The surface covered by this nanobody lay on a bacterial DUF4432 family protein, where a short helix and several loops adjoin a patch of β-strands. It offered hydrophobic side chains, charged groups and exposed backbone. All structures and outcomes here were computed, and no affinity was measured.

Target sequence: MPASPPAPSAFTRPWCPTPSRRWKARQFRSHENLSSAPMDLMYMCHVNFAYAEGARIVQPVPYTSEHVKVRTVVPGHVTPNPDYISLLETLARQPSAMEVLDEPKRYDPEQVFYINGLPADGEGLTHLMMQRREGDGFAISYSLSAFPKTVRWILVNGDSQVAAFALPSTCEPEGYLAEKAKNNVQRLSPGERRVFPVRLGYLDHTAADRFGARISAL

Starting nanobody: QVQLQESGGGLVQAGGSLRLSCAKSGRTSNNADMGWFRQAPGKEREFVAAITWLGGTRNYADSVKGRFTILRDKGMNTAYLQMNSLEPEDTAVYYCAAEYQGHGILFNVLFWGQGTQVTVSS

Computed backbone of the complex, before any changes:
């Protein structure tokens, strides 16, 4: 048999968590190479939350162009217009404009951000939260060794109102060819299994304030 | 259904040149990144070069920089790999890849050709 394609990338289809009323929801995904050949792995954990107008995205890095980098390459499914291009330039220069979700029109069409330089706590976990105007929030925690990249995706149009404020990822969402060129494609040896744990959940106002203090102390 | 057909492989003496072509068919949109990989006997498949559909950014593996050039025609349905100063170590089956951005920002669809043999004799 002539050449097989390279081992397929495992870009997981979107999974929307059912929000828990308690912080302690844990999610585990594992990937196993059952073949006799090495397998390339690209995995993004799709943790999508409902867009909440007025919410603040609390993260353990400041809103600078170094730490919050908007994707400025217009993807093929997006029809650019002058307002969209102008907004990209603003977000590239002043990413603090996206810290509070107070202008839903910014996110039609979608906006993608790369969050860089996230710190880890003593257990190797990073922590982020979307705190709603009412004071409660949605939290996510994950291992930076399992997920060396963090992607933020926000889309608010007539059909979708999504704030994926932290998508734990092994690579950036620029495609296999681009990520391979950047050496961002992981590899599973034959028989290798790798586990990708993520913690997520809902926090009431008191718990959200406490979690926010934890994020600030990182 | 996207199909990729490589051509232009063959036998060449060290120091020579070849140009590989990859024609894609099946979709009319021009929003596919295109690239080349190769696999030598007993080795794993490795990245060679890629060109983005938007902006035309070209990327190369270190082992081929300065010797290989990836090109794309105006219709964006054909990618080329110009291979100059070929060495016996370049002997491999060369595979074309096309990657379409899927619907939504986080879904891409990757297609592969069947490969074309390049043999560089000393």
């Amino acid at each position: 048999m002539p050449a097989s394609p390279p081992a397929p990338s495992a870009f997981t289809r979107p999974w929307c968590p059912t929000p828990s009323r308690r912080w302690k929801a844990r999610q585990f995904r594992s990937h196993e190479n059952l073949s006799s050949a090495p397998m390339d792995l690209m995995y993004m954990c799709h943790v999508n939350f409902a867009y909440a107008e007025g919410a603040r995205i609390v993260q353990p890095v400041p809103y600078t162009s170094e730490h919050v980098k908007v994707r400025t390459v217009v993807p093929g499914h997006v029809t650019p217009n002058p307002d969209y291009i102008s907004l990209l330039e603003t977000l590239a220069r002043q990413p603090s404009a996206m810290e509070v979700l107070d202008e839903p029109k910014r996110y039609d069409p979608e906006q993608v951000f790369y969050i860089n330089g996230l710190p880890a706590d003593g257990e190797g976990l990073t922590h982020l939260m979307m705190q709603r105007r009412e004071g409660d929030g949605f939290a996510i925690s994950y291992s930076l060794s399992a997920f060396p990249k963090t992607v933020r995706w926000i889309l608010v149009n007539g059909d979708s109102q999504v704030a994926a404020f932290a998508l734990p990822s092994t690579c950036e969402p620029e495609g296999y060819l681009a990520e391979k060129a950047k050496n961002n494609v992981q590899r599973l040896s034959p028989g290798e299994r790798r586990v990708f744990p993520v913690r997520l959940g809902y926090l009431d106002h008191t718990a959200a304030d406490r979690f926010g203090a934890r994020i600030s102390a990182l | 259904q996207v199909q990729l057909q490589e051509s232009g492989g063959g036998l060449v003496q060290a120091g020579g040149s070849l140009r590989l072509s990859c024609a894609k068919s099946g979709r009319t949109s021009n929003n596919a990144d295109m690239g080349w990989f190769r696999q030598a006997p007993g080795k794993e498949r490795e990245f060679v070069a890629a060109i983005t559909w938007l902006g035309g950014t070209r990327n190369y593996a270190d082992s081929v920089k300065g010797r290989f050039t990836i090109l794309r025609d105006k219709g964006m349905n054909t990618a080329y790999l110009q291979m100059n100063s070929l060495e016996p170590e370049d002997t491999a089956v060369y595979y074309c890849a096309a990657e379409y951005q899927g619907h939504g920002i986080l879904f891409n669809v990757l297609f592969w050709g069947q490969g074309t043999q390049v043999t560089v004799s000393s």

Numbering is sequential along each chain, without an antibody scheme. At the start, the binder's framework residues Phe37 and Phe47 lay against the target helix carrying Tyr176, Leu177, Lys180 and Ala181, while its third hypervariable loop, CDR3, reached toward the target's His46 and Trp153. Each design was made by swapping binder residues in the parent, the best design up to that point.

## Design 1: position 104

The interaction between the target and the Gly104Ser variant was predicted to benefit greatly. In CDR3, glycine had grazed the target's His77, whereas serine found no lasting partner. The binder shifted, its Ile105 reaching the target's Pro173 and its Trp112 leaving Tyr176. Local contacts did not explain the gain, though replacing a flexible glycine may have favored a different loop shape. This became the parent.

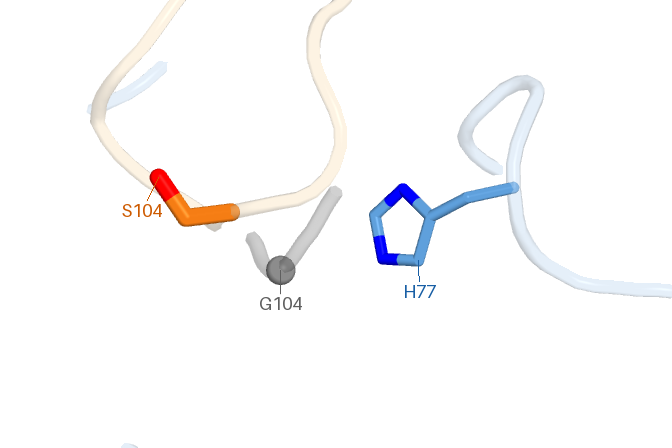
Gly104Ser near His77, with the old side chain gray, the new one orange and target residues blue, as in all close-ups. Throughout, dashed lines are the polar contacts of just the one model drawn; the text counts only contacts that most of the models share.

## Design 2: positions 33, 50 and 54

Introduced into the parent, Asp33Pro/Ala50Leu/Leu54Val severely impaired predicted binding. Asp33 in CDR1 had brushed the target's Glu174 and Leu177, while in CDR2 Ala50 had brushed Leu177, and Leu54 Val73 and Val74. The variant could not be placed reliably, so its contacts were unknown. Proline may have distorted the backbone, or leucine crowded the helix. The parent was kept.

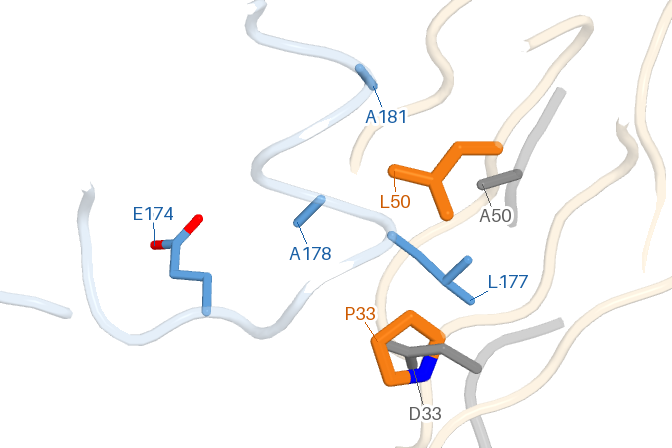
Ala50Leu and Asp33Pro, with the target's Glu174, Leu177, Ala178 and Ala181.

## Design 3: positions 105 and 106

With Ile105Pro/Leu106Phe, the binder was predicted to hold the target more tightly. In CDR3, proline exchanged isoleucine's contacts with the target's Trp153 and Pro173 for one with Glu110. Phenylalanine kept leucine's partners, Met44 and His46, and added Trp153, Leu167 and Pro173. The ring plausibly filled this largely hydrophobic pocket better, and proline may have stiffened the loop, but their contributions were not separated. Both were carried forward.

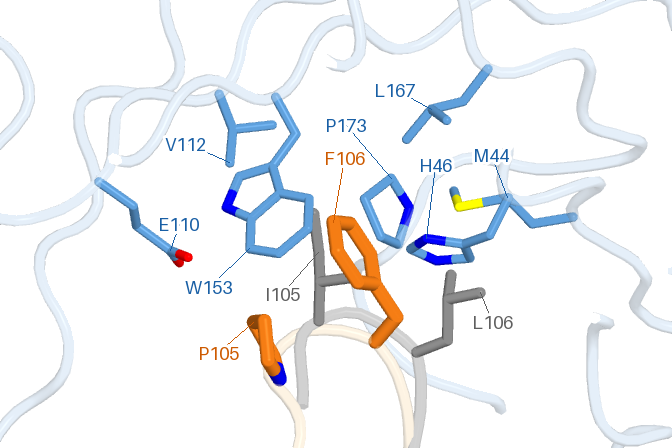
Leu106Phe and Ile105Pro, with the target's Met44, His46, Glu110, Val112, Trp153, Leu167 and Pro173.

## Design 4: positions 54 and 106

The modelled interaction between the target and the Leu54Phe/Phe106Leu variant suffered. Position 54 merely moved its contact from the target's Val73 to Val74, but leucine at 106 retained only His46 of the pocket. Elsewhere, the binder's Leu110 gained Leu177 and its Glu44 lost Pro38. An underfilled pocket was the likelier cause, and neither swap was retained.

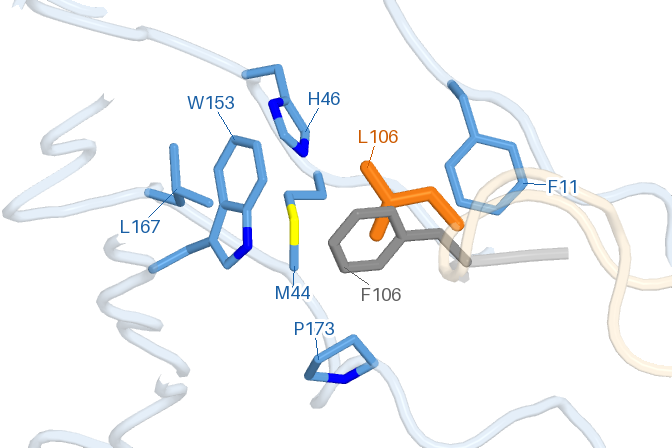
Phe106Leu, with the target's Phe11, Met44, His46, Trp153, Leu167 and Pro173.

## Design 5: positions 103, 104 and 108

Placed in the parent's CDR3, His103Asn/Ser104Asn/Asn108His boosted predicted binding. Both new asparagines lightly touched the target's His77, where their predecessors had no stable contact. Histidine settled against Glu174 and Gly175, which Asn108 had only skimmed, and the binder's Leu110 gained Leu177. A flat ring may suit the backbone exposed at a glycine, although no swap was tested alone. This design became the parent.

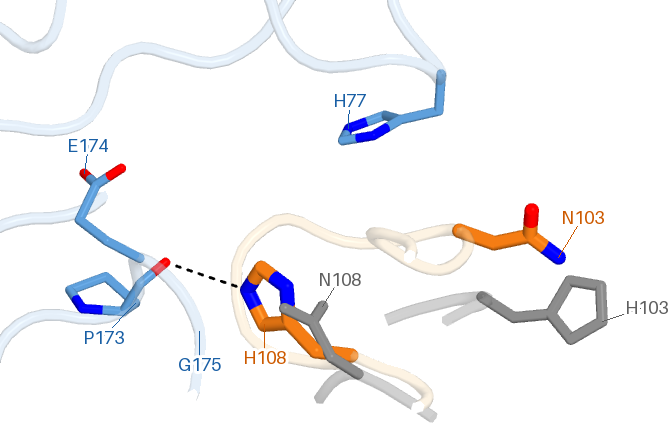
Asn108His and His103Asn, with the target's His77, Pro173, Glu174 and Gly175.

## Design 6: positions 54, 104 and 110

Carrying Leu54Asp/Asn104Asp/Leu110Ile, the binder was expected to bind much like the parent, which was kept. The aspartates gave up faint contacts with the target's Val73 and Val74, and with His77, respectively; their charges were presumably tolerated because they could face solvent. Isoleucine in CDR3 preserved leucine's hydrophobic contact with the target's Tyr176 and Leu177.

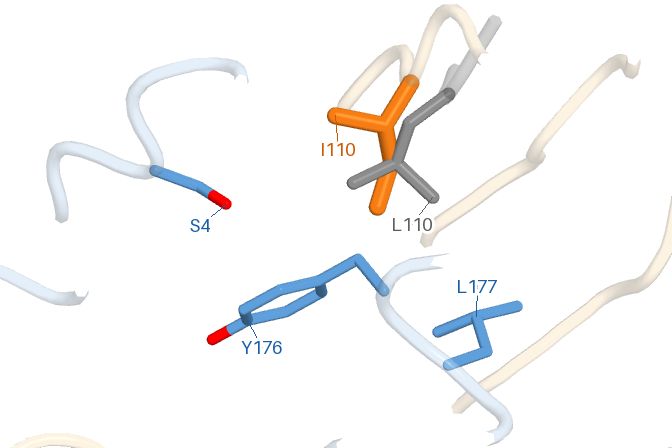
Leu110Ile, with the target's Ser4, Tyr176 and Leu177.

## Design 7: positions 28, 54 and 103

The computed interaction between the target and the Thr28Asn/Leu54Ile/Asn103Ser variant was essentially unaffected. Position 28 in CDR1 stayed clear of the target, Ile54 lost leucine's light touch on Val73 and Val74, and Ser103 grazed His77 as asparagine had. These conservative swaps seemed too peripheral to matter and were not adopted.

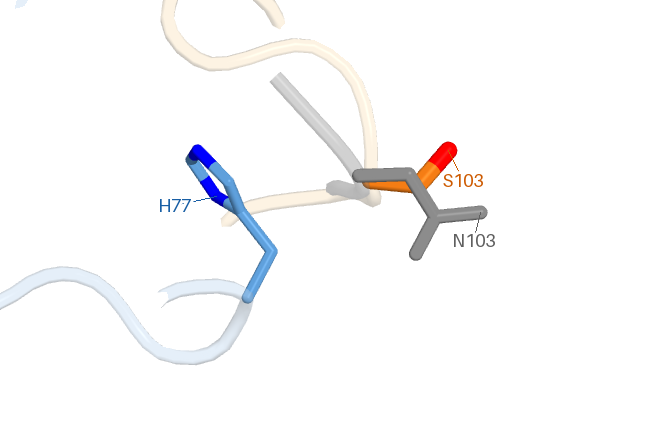
Asn103Ser beside the target's His77.

## Design 8: positions 30 and 102

Swapped into the parent, Asn30Glu/Gly102Leu hardly altered predicted binding. Neither residue at CDR1 position 30 engaged the target, and leucine in CDR3 only brushed His77, as glycine had. New contacts from the binder's Arg45 and Leu110 to the target's N-terminal Ala3 and Pro6 brought no evident advantage. The parent stood.

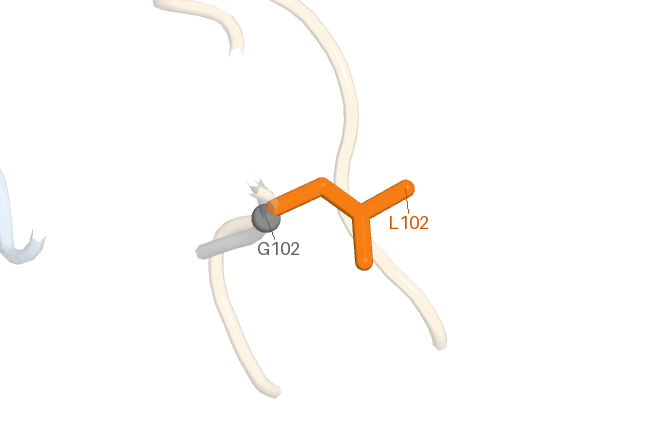
Gly102Leu, with no target residue close enough to be drawn.

## Design 9: position 54

With Leu54Ile alone, the binder was predicted to match the parent. Isoleucine rested on the target's Val73, where leucine had skimmed both Val73 and Val74. A small hydrophobic contact at the rim was apparently worth little, and leucine stayed.

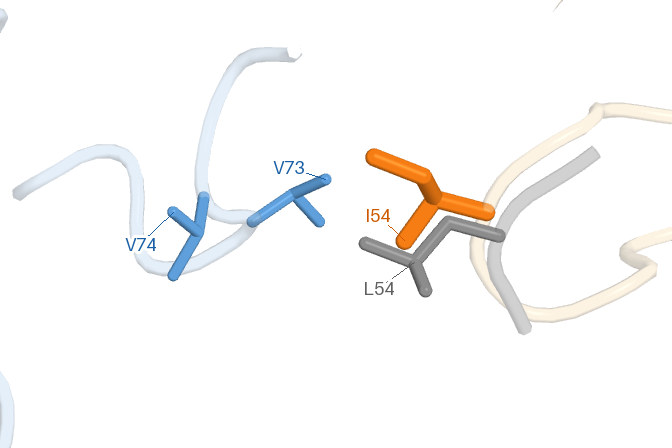
Leu54Ile beside the target's Val73 and Val74.

## Design 10: position 33

The interaction between the target and the Asp33Thr variant was predicted to change little. Aspartate had grazed the target's Glu174 and Leu177; threonine shed the charge and leaned on Leu177. The binder's Trp53 and Ala97 gained Val73 and Leu177, while its Glu44 and Trp112 lost Pro38 and Tyr176. Gains and losses may have cancelled, and the swap was dropped.

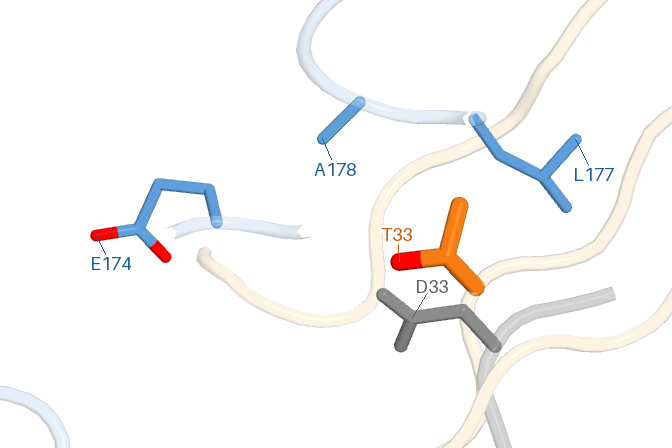
Asp33Thr, with the target's Glu174, Leu177 and Ala178.

## Design 11: positions 97, 101 and 106

In the parent's CDR3, Ala97Met/Gln101Lys/Phe106Val impaired modelled binding. Methionine reached the target's Tyr176 and Leu177, where alanine had only brushed Leu177. Lysine traded glutamine's contact with Pro75 for a hydrogen bond to the Glu174 backbone. Valine, however, lost the pocket entirely, and the binder's Pro105, His108 and Leu110 also shed contacts. The vacated pocket probably outweighed the additions, and the parent was kept.

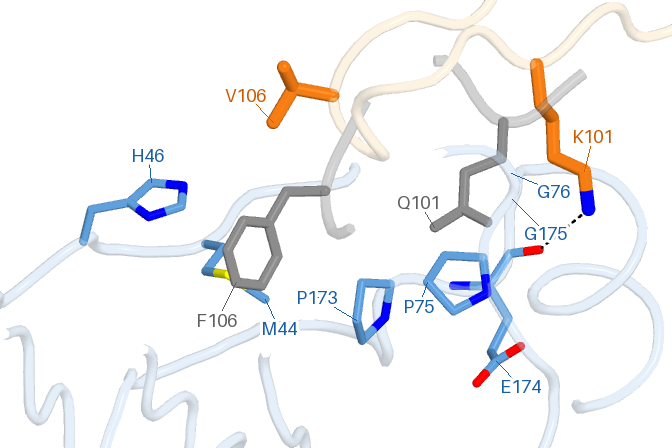
Phe106Val and Gln101Lys, with the target's Met44, His46, Pro75, Gly76, Pro173, Glu174 and Gly175.

## Design 12: position 102

Bearing only Gly102Leu, the binder was expected to bind about as well as the parent. Glycine's faint contact with the target's His77 disappeared, and leucine found no replacement. The loop evidently had room for a side chain here but offered it nothing to be buried against. Glycine remained.

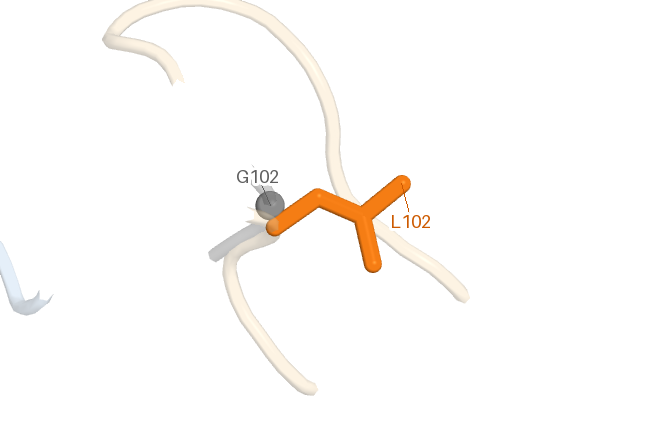
Gly102Leu, without any target residue near enough to show.

## Design 13: positions 54, 99 and 110

The predicted interaction between the target and the Leu54Met/Glu99Asn/Leu110Pro variant suffered badly. Met54 firmed up a contact with the target's Val73. In CDR3, Glu99 had lain along Gly175, Tyr176 and Leu177, hydrogen bonding to the backbone of the last two; the shorter asparagine merely contacted Leu177. Pro110 kept Tyr176 but lost Leu177.

The binder shifted, separating its Pro105 from the target's Glu110 and its Phe106 from His46 and Trp153. Either the lost hydrogen bonds or the proline could have unseated the loop. The parent stood.

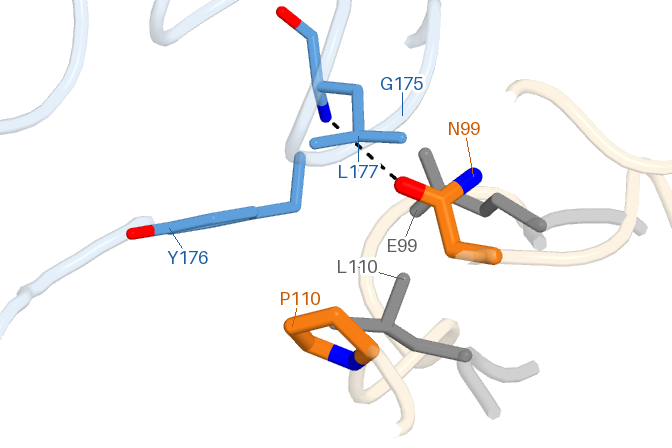
Glu99Asn and Leu110Pro, with the target's Gly175, Tyr176 and Leu177.

## Design 14: position 108

Substituted into the parent, His108Tyr left computed binding about the same. Tyrosine kept histidine's contacts with the target's Glu174 and Gly175, and both touched Pro173 and hydrogen bonded to its backbone. Either ring seemed adequate, perhaps because the new bond only replaced one to water. Histidine was retained.

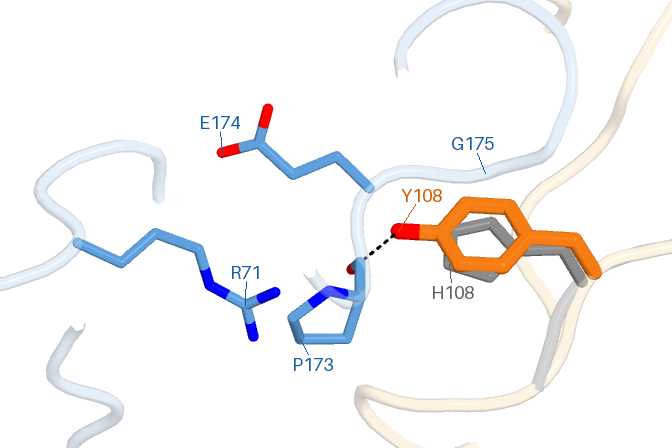
His108Tyr, with the target's Arg71, Pro173, Glu174 and Gly175.

## Design 15: positions 97, 99 and 103

With Ala97Ile/Glu99Met/Asn103Ser, the binder was predicted to hold the target more loosely. Ile97 pressed more closely than alanine on the target's Leu177, as did the binder's Phe47 and Ala50, while its Leu110 withdrew. The Ser103 backbone gained a hydrogen bond to His77. Methionine covered the same residues as Glu99 but lacked its backbone hydrogen bonds.

A carboxylate suits the free amide groups at the start of a helix, so its loss was a plausible cause, though bulk at 97 could have contributed. The parent was kept.

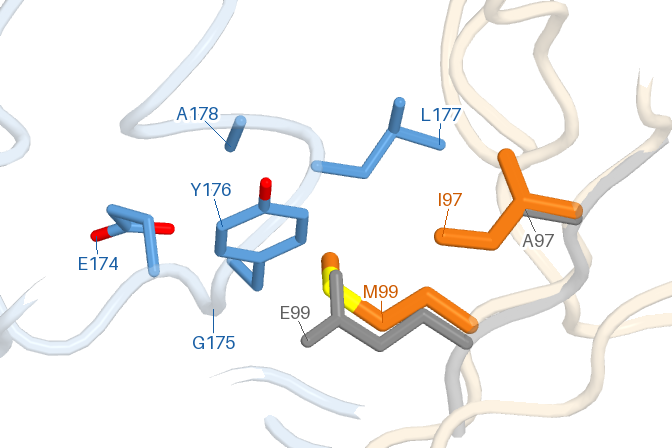
Glu99Met and Ala97Ile, with the target's Glu174, Gly175, Tyr176, Leu177 and Ala178.

## Design 16: position 106

The modelled interaction between the target and the Phe106Met variant suffered. Methionine still met the target's Met44, His46, Trp153 and Pro173 but missed Leu167, and a new hydrogen bond from the binder's Gln101 to the Gly76 backbone did not compensate. This lone swap suggested that a broad, rigid ring fitted the pocket better than a flexible chain. Phenylalanine stayed.

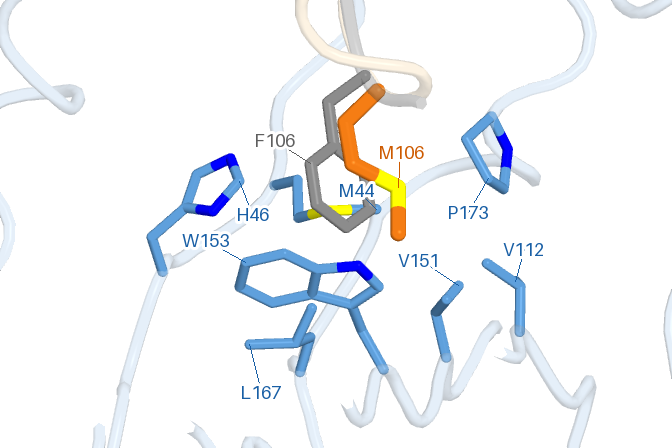
Phe106Met, with the target's Met44, His46, Val112, Val151, Trp153, Leu167 and Pro173.

## The resulting binder

The best overall was design 5, which differed from the start by His103Asn/Gly104Asn/Ile105Pro/Leu106Phe/Asn108His. It was predicted to bind far better than the starting nanobody, with moderate confidence in the interface.

Final sequence: QVQLQESGGGLVQAGGSLRLSCAKSGRTSNNADMGWFRQAPGKEREFVAAITWLGGTRNYADSVKGRFTILRDKGMNTAYLQMNSLEPEDTAVYYCAAEYQGNNPFFHVLFWGQGTQVTVSS

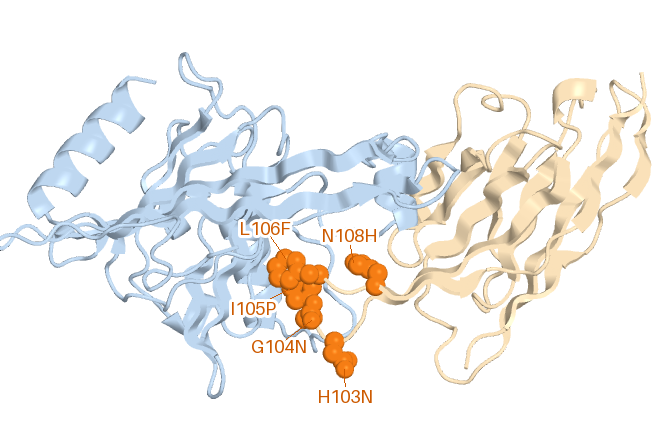
The final complex, with the target pale blue, the binder pale orange and side chains differing from the start as orange spheres.

## What the target wanted

The predictions favored phenylalanine at binder position 106, in the target pocket of Met44, His46, Trp153, Leu167 and Pro173, with Pro105 alongside. They also favored Glu99, hydrogen bonded to the backbone of the target's Tyr176 and Leu177, although it was never swapped alone. Histidine or tyrosine served at 108, leucine or isoleucine at 110, and a small polar residue at 104.

The binder's Phe37, Phe47, Asn59 and Trp112 covered the target helix, and its Glu44 formed a salt bridge with Arg187, but none was varied. Positions 28, 30, 54, 102 and 103 tolerated change without predicted gain.

The predictions argued against aliphatic side chains at 106 and against removing the carboxylate at 99. Proline at 33 or 110 and bulk at 50 or 97 were also suspect, though each appeared only alongside other swaps.